The target is a bacterial thioredoxin-like fold domain-containing protein, possibly just one domain of it.

Target sequence: MGTVTYPNPGVAKFVDLNFIPVQVEVSNKELMQKYNVSWTPTILVLDADGKEHYRSVGFLPPDTFIATFELGKARYYLDLEQYAEARAVLEELVTRCPVPEVMPEAIFFQGVAAYKHTHDPKPLRAVYDTLTAKYPQSEWAKRAEPYKLIPA

Starting minibinder: NRRRRRRLRRARRRIRRVARRITRAQRRGDSSKKIRRLWRRLFRLLRRAPALFLVVIFVDDDDDDDDAVLFFLYWLFFLRDPPAQ

Co-folded model of the target and the binder:
């Protein structure tokens, strides 16, 4: 499995605008221990204070890398209760990088962000409807189960 | 806002330069003290540009599967800027 997968130019543009990569070798035991990393490759999305907002363990296809990084950014804004910003990131993610591996989580948090932003619970019911129809086996469909109690 | 975008692009370039220095310092086997200083500088710069996020990639250079990840990340982050020859 030595084949390199090349991203399309649009995917690379997303990364170039928002993210700074840094590589850490497995021999750096201090950083491995600090972030509780025990497997390589492992990819972390950190904010400027060094707080971790997303973690991915194992190999990812290129489009999945981009979607994963944008999810990390969206989760950062959600943690800060900046819901308009989180929604903007998630809308771009869903529109430009609809990767099946990432879409259930993106859809889930898109509804959560909409609910928290507007106090309207209907986006959470829409999450349940969409995830059970399109991604019924996903962990995110299971997490959305309580939202079926919200009237459509 | 043109001024905010231009400032962000300059900050991105500075921060990426430090991130590349960290990678090179690790490959050369530079001391832990030097690598820690570079990390402190990296976060100092990043705090002045909080719209930017750090993607930390833990890899094993001797693993063939990690080589594919490294080449993809090299292509994505380093070939888009003029590469070091």
């Amino acid at each position: 499995m030595g084949t390199v997968t090349y991203p399309n130019p649009g995917v690379a543009k997303f990364v170039d605008l928002n993210f700074i990569p840094v590589q850490v070798e497995v021999s750096n035991k201090e950083l491995m221990q600090k972030y509780n990393v025990s497997w390589t490759p492992t990819i972390l999305v950190l904010d400027a204070d060094g707080k971790e907002h997303y973690r991915s363990v194992g190999f990812l296809p290129p489009d999945t890398f981009i979607a994963t990084f944008e999810l990390g950014k969206a989760r950062y804004y959600l943690d800060l209760e900046q819901y308009a910003e989180a929604r903007a990131v998630l809308e771009e993610l869903v529109t430009r990088c609809p990767v099946p591996e990432v879409m259930p989580e993106a859809i889930f948090f898109q509804g959560v962000a909409a609910y928290k932003h507007t106090h309207d619970p209907k986006p959470l019911r829409a999450v349940y409807d969409t995830l059970t129809a399109k991604y019924p086996q996903s962990e995110w469909a299971k997490r959305a189960e309580p939202y079926k109690l919200i009237p459509a | 806002n043109r001024r905010r975008r231009r400032r962000l692009r300059r900050a991105r370039r500075r921060i990426r330069r430090v991130a590349r220095r960290i990678t090179r310092a690790q490959r050369r086997g530079d001391s832990s003290k030097k690598i820690r200083r570079l990390w402190r500088r990296l976060f100092r710069l990043l705090r002045r540009a909080p719209a930017l996020f750090l993607v930390v990639i833990f890899v094993d250079d001797d693993d063939d599967d990690d080589d594919a990840v490294l080449f993809f990340l090299y292509w994505l982050f380093f070939l888009r800027d003029p590469p070091a020859q």

All structures here are computational predictions, and every outcome is computed from the modelled interface rather than measured.

## Round 1: I35V, L54M, F77L

In the starting design, the first incumbent, helix 2 residue I35 grazes target N28. L54, on the binder's strand, sits against target I20, V22 and L46, while F77 in helix 3 covers target V15, F19, P21 and F69.

With these swaps, predicted association is strongly disfavored, and they are dropped. M54 loses target I20 and L77 keeps only target P21, so thinner hydrophobic packing is the likely cost.

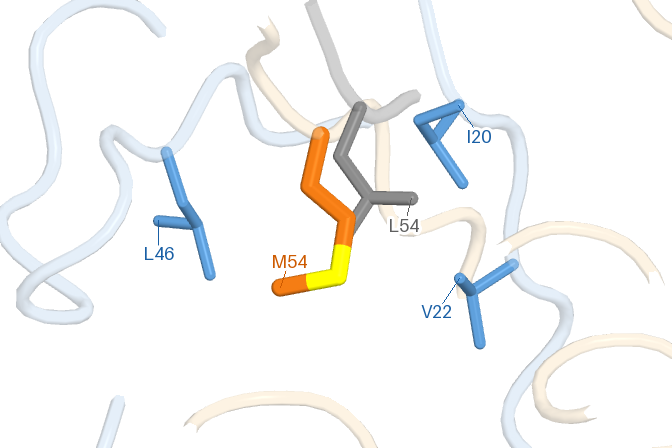
L54M beside target I20, V22 and L46, with the old side chain gray, the new one orange and target residues blue. Here and below, any dashes link polar atoms that lie close in one sampled model; the text goes by what most predictions agree on, which may be fewer bonds.

## Round 2: V56G, I57N, W75D

Strand residues V56 and I57 pair through their backbones with target L44 and with target V22 and V24, respectively. Helix 3 residue W75 rests on target Y6 and P7.

As a result of these swaps, much predicted affinity is lost, and the incumbent stays. The binder finds no reliable placement. Glycine and asparagine are poor strand formers, and all three swaps remove hydrophobic surface, so any could contribute.

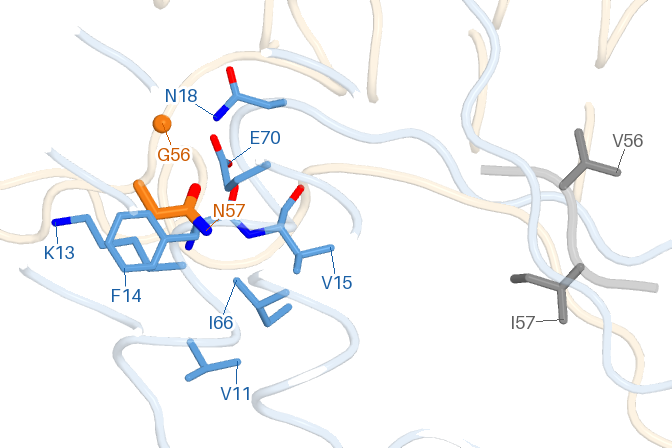
I57N and V56G laid onto the incumbent's pose, with target V11, F14, V15 and I66.

## Round 3: R27E, V56A, D64F

Helix 1 residue R27 brushes target Q23, V56's side chain meets target V24 and L46, and loop residue D64 has no stable partner.

The swaps are predicted to spare affinity, so the incumbent stands. A56 gives up its side-chain packing but keeps its backbone bond to target L44, suggesting that pairing matters more here than bulk. Neither E27 nor F64 engages the target.

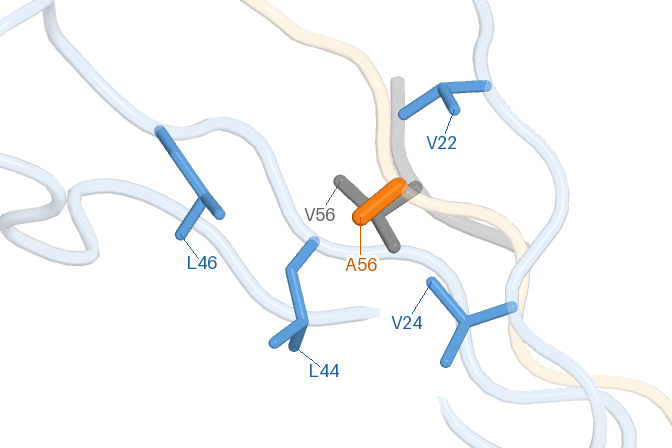
V56A near target V22, V24, L44 and L46.

## Round 4: R47M, I57Y, L76A

Helix 2 residue R47 leans on target A48, I57's side chain on target I43, and helix 3 residue L76 on target A12 and I66.

The model flags a large affinity loss, and the swaps are discarded. Y57 keeps its pairing but leaves target I43 for P21, V22 and Q23. A76 loses target A12, and M47 adds target D49. An ill-fitting tyrosine or an undersized alanine could be responsible.

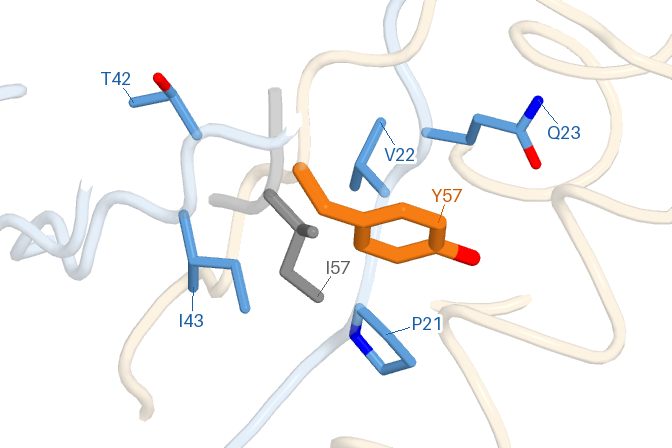
I57Y among target P21, V22, Q23 and I43.

## Round 5: L52P, L70F, R80V

L52, just before the strand, touches target N18 and I20, and helix 3 residue L70 touches target Q23. Loop residue R80 hydrogen-bonds to the backbone of target A12 and forms a salt bridge with target D16.

The model expects binding to rise, and this becomes the incumbent. P52 only skims target Y76, F70 has no steady partner, and V80 lies against target A12 and D16. Binder R12 gains a salt bridge to that aspartate.

The pose also shifts, with the strand sliding by one residue. Binder L54 now occupies F53's former site at target F19, V45 and Y76, I57 takes over from V56, and F58 from I57. Proline lacks a backbone NH and may encourage this new register, though no swap is tested alone.

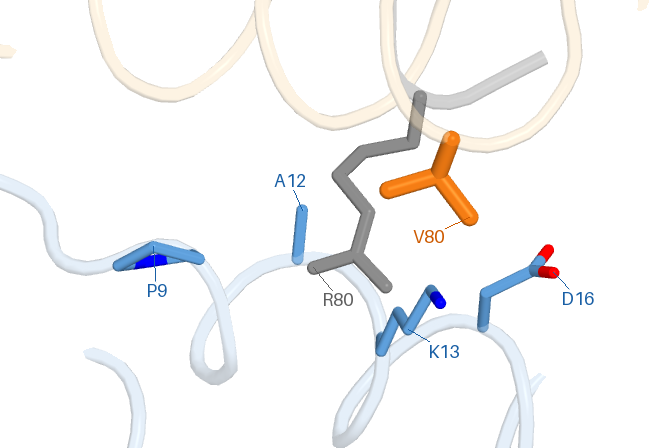
R80V beside target P9, A12, K13 and D16.

## Round 6: F43R, D60L, V69M

Helix 2 residue F43 lies over target A48 and G50. D60, just past the strand, pairs with the backbone of target V24 and V26. Helix 3 residue V69 has no lasting contact.

Predicted association is on par with the incumbent, which is retained. L60 keeps the pairing and adds target Q23 and P41, and M69 reaches target F59. R43 sits near the like charge of target K34, so gains and losses may cancel.

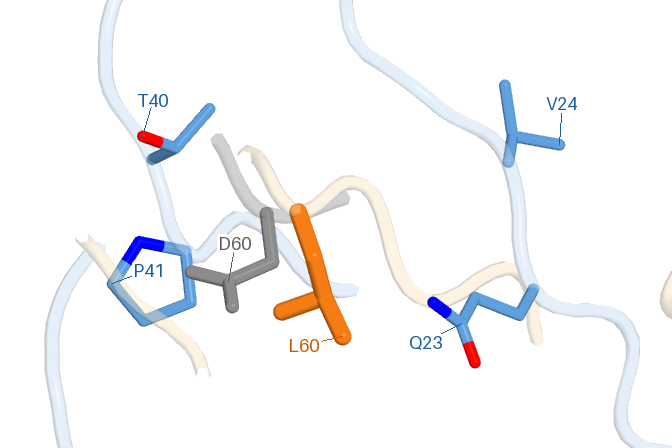
D60L near target Q23, V24, T40 and P41.

## Round 7: V59F, D60S, F72I

Strand residue V59 pairs with target T42 and touches target M32. D60 binds through its backbone, and helix 3 residue F72 meets target F65.

Predicted affinity is neither gained nor lost, and nothing carries forward. F59 spreads onto target V24, L31, Y35, V37 and L44, S60 hydrogen-bonds to target Q23, and I72 keeps target F65. The hydrophobic pocket evidently has room for a ring, but the contacts do not explain why filling it brings no gain.

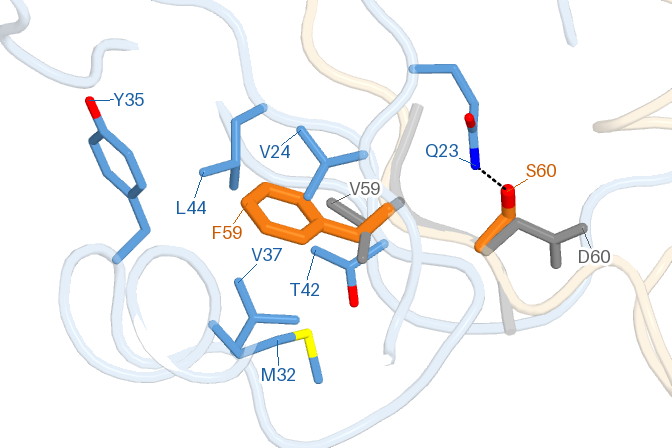
V59F and D60S with target Q23, V24, M32, Y35, V37 and L44.

## Round 8: F43E, L46I, D61E

In helix 2, F43 and L46 both touch target A48. Loop residue D61 lies at the fringe of target V26 and T40.

The swaps compromise predicted affinity and are dropped. E43 forms a salt bridge with target K34, while I46 and E61 keep their predecessors' contacts. Losing the ring is an incomplete explanation, since F43R was tolerated. Helix 1 also loses contacts with target V22 and Q23, which may matter.

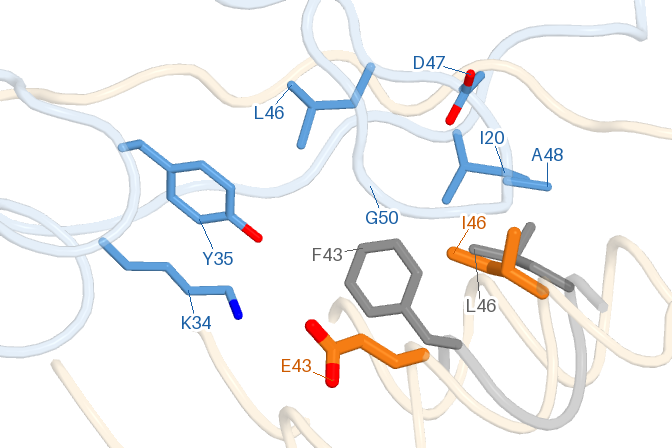
F43E and L46I near target K34, L46, A48 and G50.

## Round 9: F43I, F77Y, D81M

F43 covers target A48 and G50, F77 now lies along target P21, V22 and Q23, and tail residue D81 sits near the like-charged target D16.

The prediction flags a steep drop in affinity, leaving the incumbent in place. Y77 has no steady contact, I43 only grazes target A48, and M81 grazes target Y6. Removing the charge repulsion does not rescue the design, perhaps because tyrosine's hydroxyl fits poorly where phenylalanine lay.

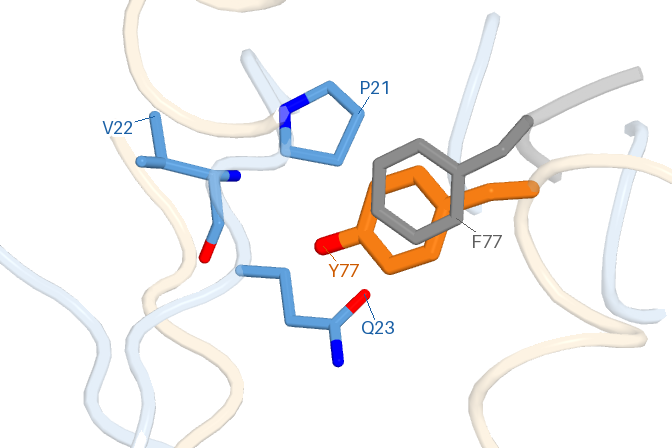
F77Y near target P21, V22 and Q23.

## Round 10: I35E, L54F, F72G

I35 brushes target N28, L54 nests among target F19, V45, D47, K73 and Y76, and F72 meets target F65.

The model expects binding to fall sharply, so the incumbent stays. E35 hydrogen-bonds to target N28 and F54 keeps most of leucine's partners, but G72 loses contact and the pose shifts. Glycine may loosen helix 3, since binder W75 and F77 also lose packing.

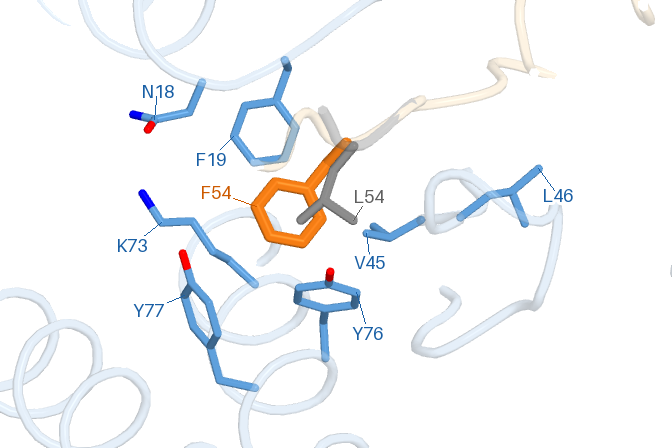
L54F among target F19, V45, K73 and Y76.

## Round 11: R27N, I57H, F58I

R27 hydrogen-bonds to target Q23. On the strand, I57 touches target V24 and L46, while F58 touches target P21, I43 and F69.

Predicted association is heavily disfavored relative to the incumbent, which remains. N27 only skims target E25, and the strand slips back to its starting register: H57 pairs with target V22 and V24, and I58 with target T42. Polar histidine may be unsuited to the hydrophobic site isoleucine held.

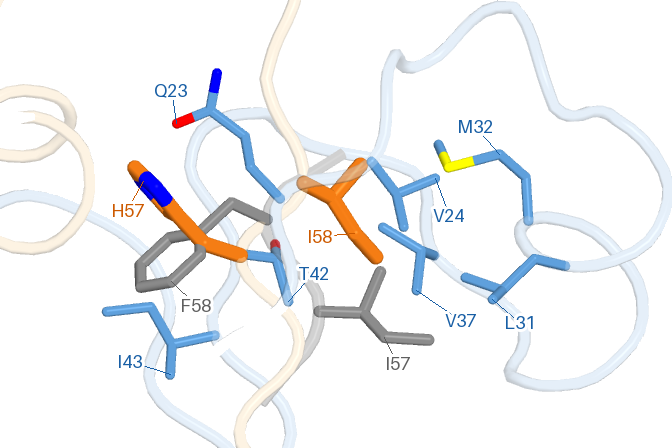
F58I and I57H near target V24, L31, M32 and I43, with the old binder laid onto the new pose.

## Round 12: V59I, F72I, F77I

V59 contacts target M32 and T42, F72 contacts target F65, and F77 spans target P21 to Q23.

These swaps cost a great deal of predicted affinity and are not kept. I59 reaches further into its pocket, but I72 loses its partner and I77 retains only target P21. F72I and a larger residue 59 were tolerated in round 7, making F77I the leading suspect.

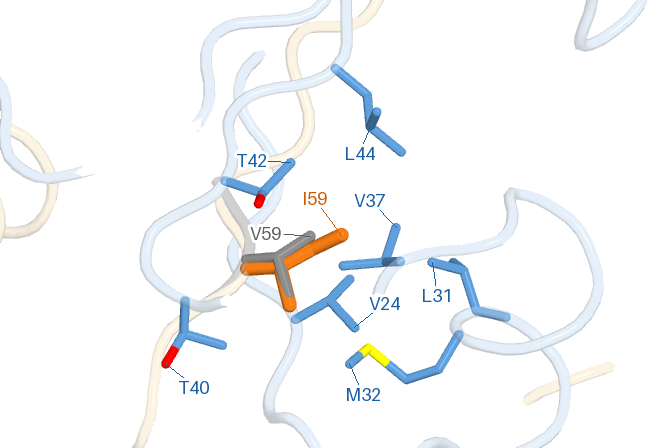
V59I among target V24, L31, M32, V37 and L44.

## Round 13: V59P, F72G, L76P

V59 pairs with target T42, F72 rests on target F65, and L76 now touches target V15 and P21.

The swaps severely compromise predicted affinity, and the incumbent stands. P59 still touches target T42 but cannot donate a backbone hydrogen bond. G72 and P76 lose contact as the pose shifts. Both the strand pairing and helix 3 are probably disrupted.

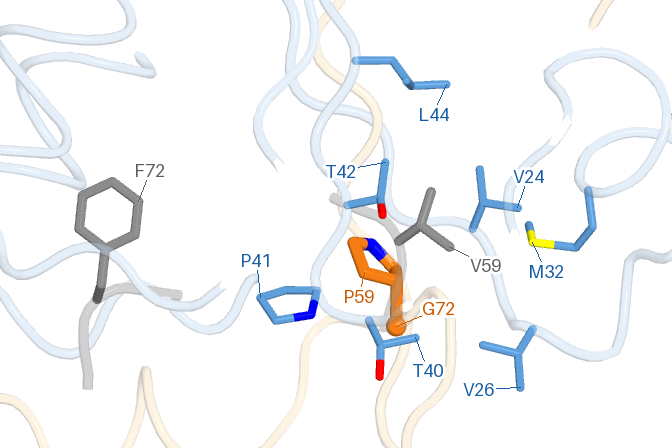
V59P and F72G with target V24, M32, T42 and L44.

## Round 14: F58W, D61R, W75F

F58 sits against target P21, I43 and F69, D61 skims target V26 and T40, and W75 touches target A12.

The model flags a loss of affinity, and the swaps are dropped. W58 keeps its pairing and target I43 but trades target P21 and F69 for Q23 and F65. R61 meets target T40, and F75 keeps target A12. The larger indole may fit less well than phenylalanine.

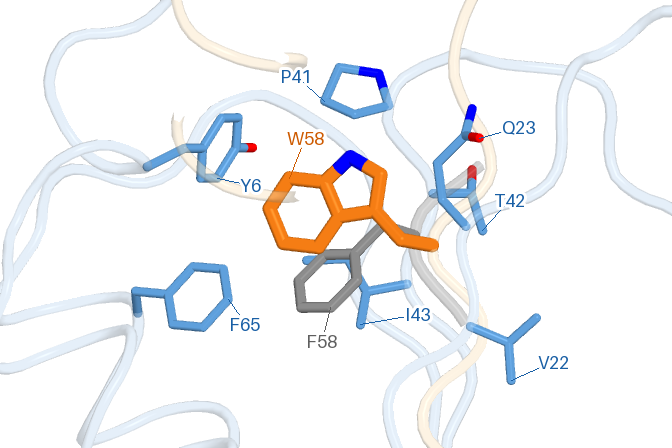
F58W among target Y6, Q23, I43 and F65.

## Round 15: D61V, V69R, L73M

D61 lies loosely beside target V26 and T40. In helix 3, V69 has no steady partner and L73 grazes target Q23.

The model expects binding to hold, and the incumbent is unchanged. V61 settles against target T40, while R69 and M73 make no stable contact. These positions appear peripheral enough to accept different chemistry.

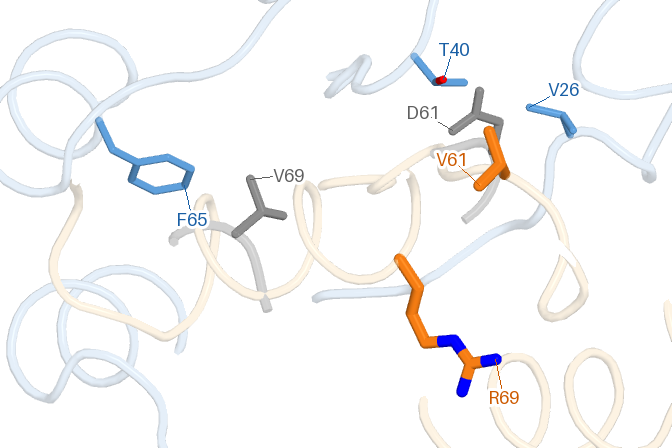
D61V and V69R with target V26, T40 and F65.

## Round 16: Q26I, D60E, F77W

Helix 1 residue Q26 hydrogen-bonds to the backbone of target Q23 and touches target V24. D60 pairs with target V24 and V26, and F77 lines target P21 to Q23.

Predicted association is disfavored, so the incumbent stays. E60 gains a hydrogen bond to target Q23, but I26 cannot form glutamine's, and W77 merely grazes target Y6. Binder R16 also loses its salt bridge to target D16. Any of these losses could outweigh the new bond.

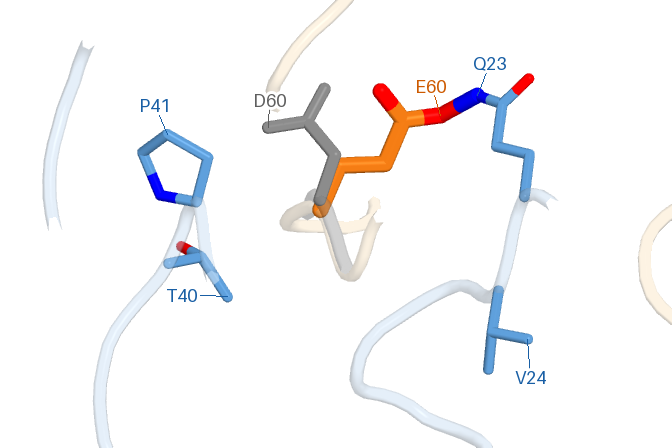
D60E near target Q23, V24, T40 and P41.

## Round 17: T23L, I57V, D63F

Helix 1 residue T23 hydrogen-bonds to the backbone of target Q23. I57 touches target V24 and L46 and pairs with target L44, while loop residue D63 has no steady partner.

As a result of these swaps, predicted affinity is gained, and this design becomes the incumbent. L23 lies against target Q23, V57 keeps isoleucine's contacts, and F63 stays unengaged. Binder Q26 gains a bond to the backbone of target E25, and V55 meets target V22. Leucine's helix preference or valine's compactness may improve the fit, but their effects cannot be separated.

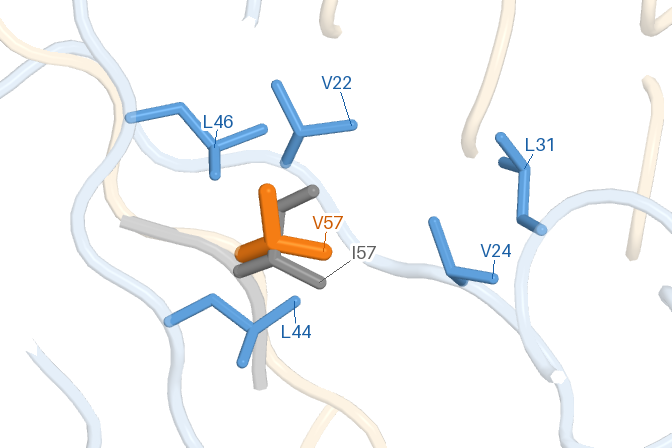
I57V among target V22, V24, L31, L44 and L46.

## Round 18: L54I, V55A, V56F

Along the strand, L54 touches target F19, V45 and Y76, V55 touches target V22, and V56 sits against target F19, P21 and F69.

The swaps badly compromise predicted affinity and are discarded. No dependable bound arrangement emerges. Phenylalanine may overfill valine's site, although changing three consecutive strand residues leaves the cause uncertain.

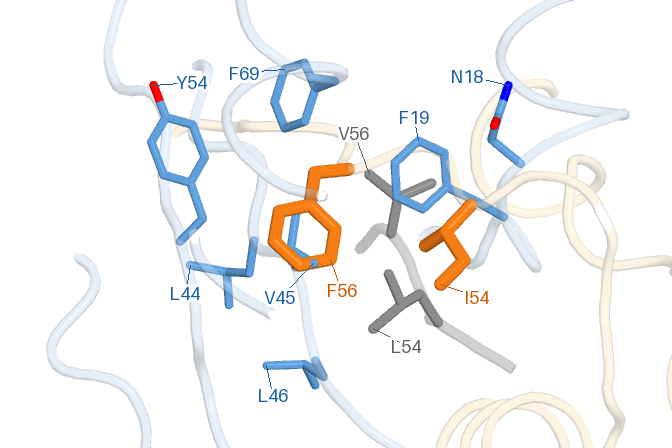
V56F and L54I laid onto the incumbent's pose, with target F19, V45, L46 and F69.

## Round 19: I15L, V56A, D61E

Helix 1 residue I15 touches target I20, V56 meets target F19, P21 and F69 while pairing with target I20 and V22, and D61 touches target V26.

The model indicates little change in affinity, so the incumbent stays. L15 keeps target I20, and E61 hydrogen-bonds to target T40. A56 retains target F19 and its backbone pairing, again suggesting that a small side chain suffices here.

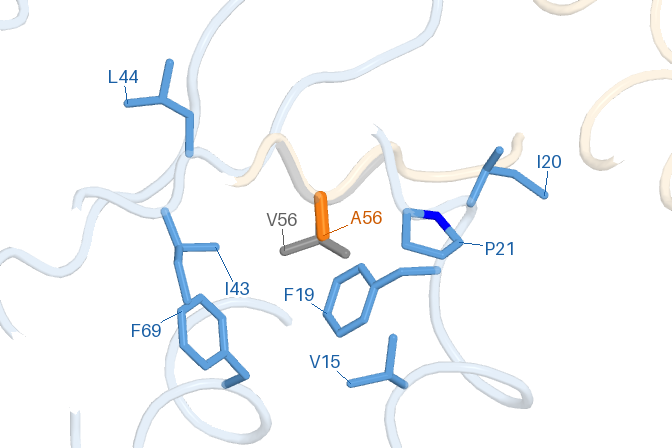
V56A near target F19, I20, P21 and F69.

## What the predictions favor

The best design is the round 17 incumbent, carrying T23L, L52P, I57V, D63F, L70F and R80V. It is predicted to bind better than the start, with a confidently modelled interface.

Final sequence: NRRRRRRLRRARRRIRRVARRILRAQRRGDSSKKIRRLWRRLFRLLRRAPAPFLVVVFVDDDFDDDDAVFFFLYWLFFLVDPPAQ

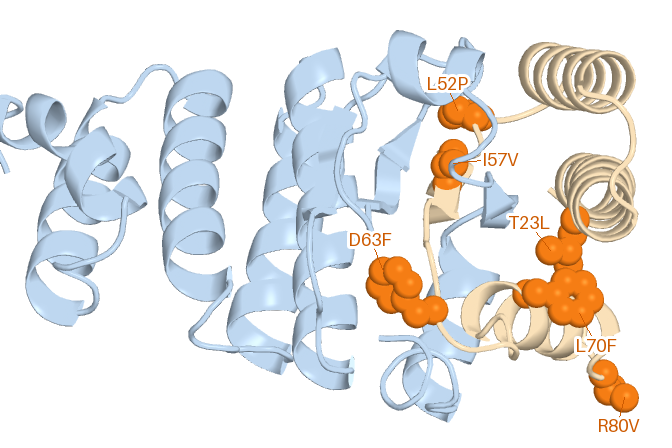
The whole final complex, with the target pale blue, the binder pale orange and side chains that differ from the start as orange spheres.

The predictions favor a hydrophobic binder strand, residues 54 to 59, paired with target I20 to V24 on one side and target T42 to L46 on the other. In the preferred register, binder L54 meets target F19, V45 and Y76, positions 55 to 57 carry compact aliphatic side chains, and F58 lies against target P21 and I43. Position 56 tolerates alanine, and position 59 accepts valine or phenylalanine.

The helices add support. Binder R12 and R16 pair with target D16, R36 pairs with target E30, and W39 covers target V22, V24 and L31. Binder L76 and F77 pack around target P21, and every design replacing F77 fares worse, though always alongside other swaps. Binder positions 60, 61 and 69 are permissive.

The predictions argue against glycine or proline within the strand or helix 3, polar side chains at binder position 57, and larger rings at 56 to 58. Extra side-chain contacts alone do not reliably raise predicted affinity, and backbone pairing and helix packing appear to come first.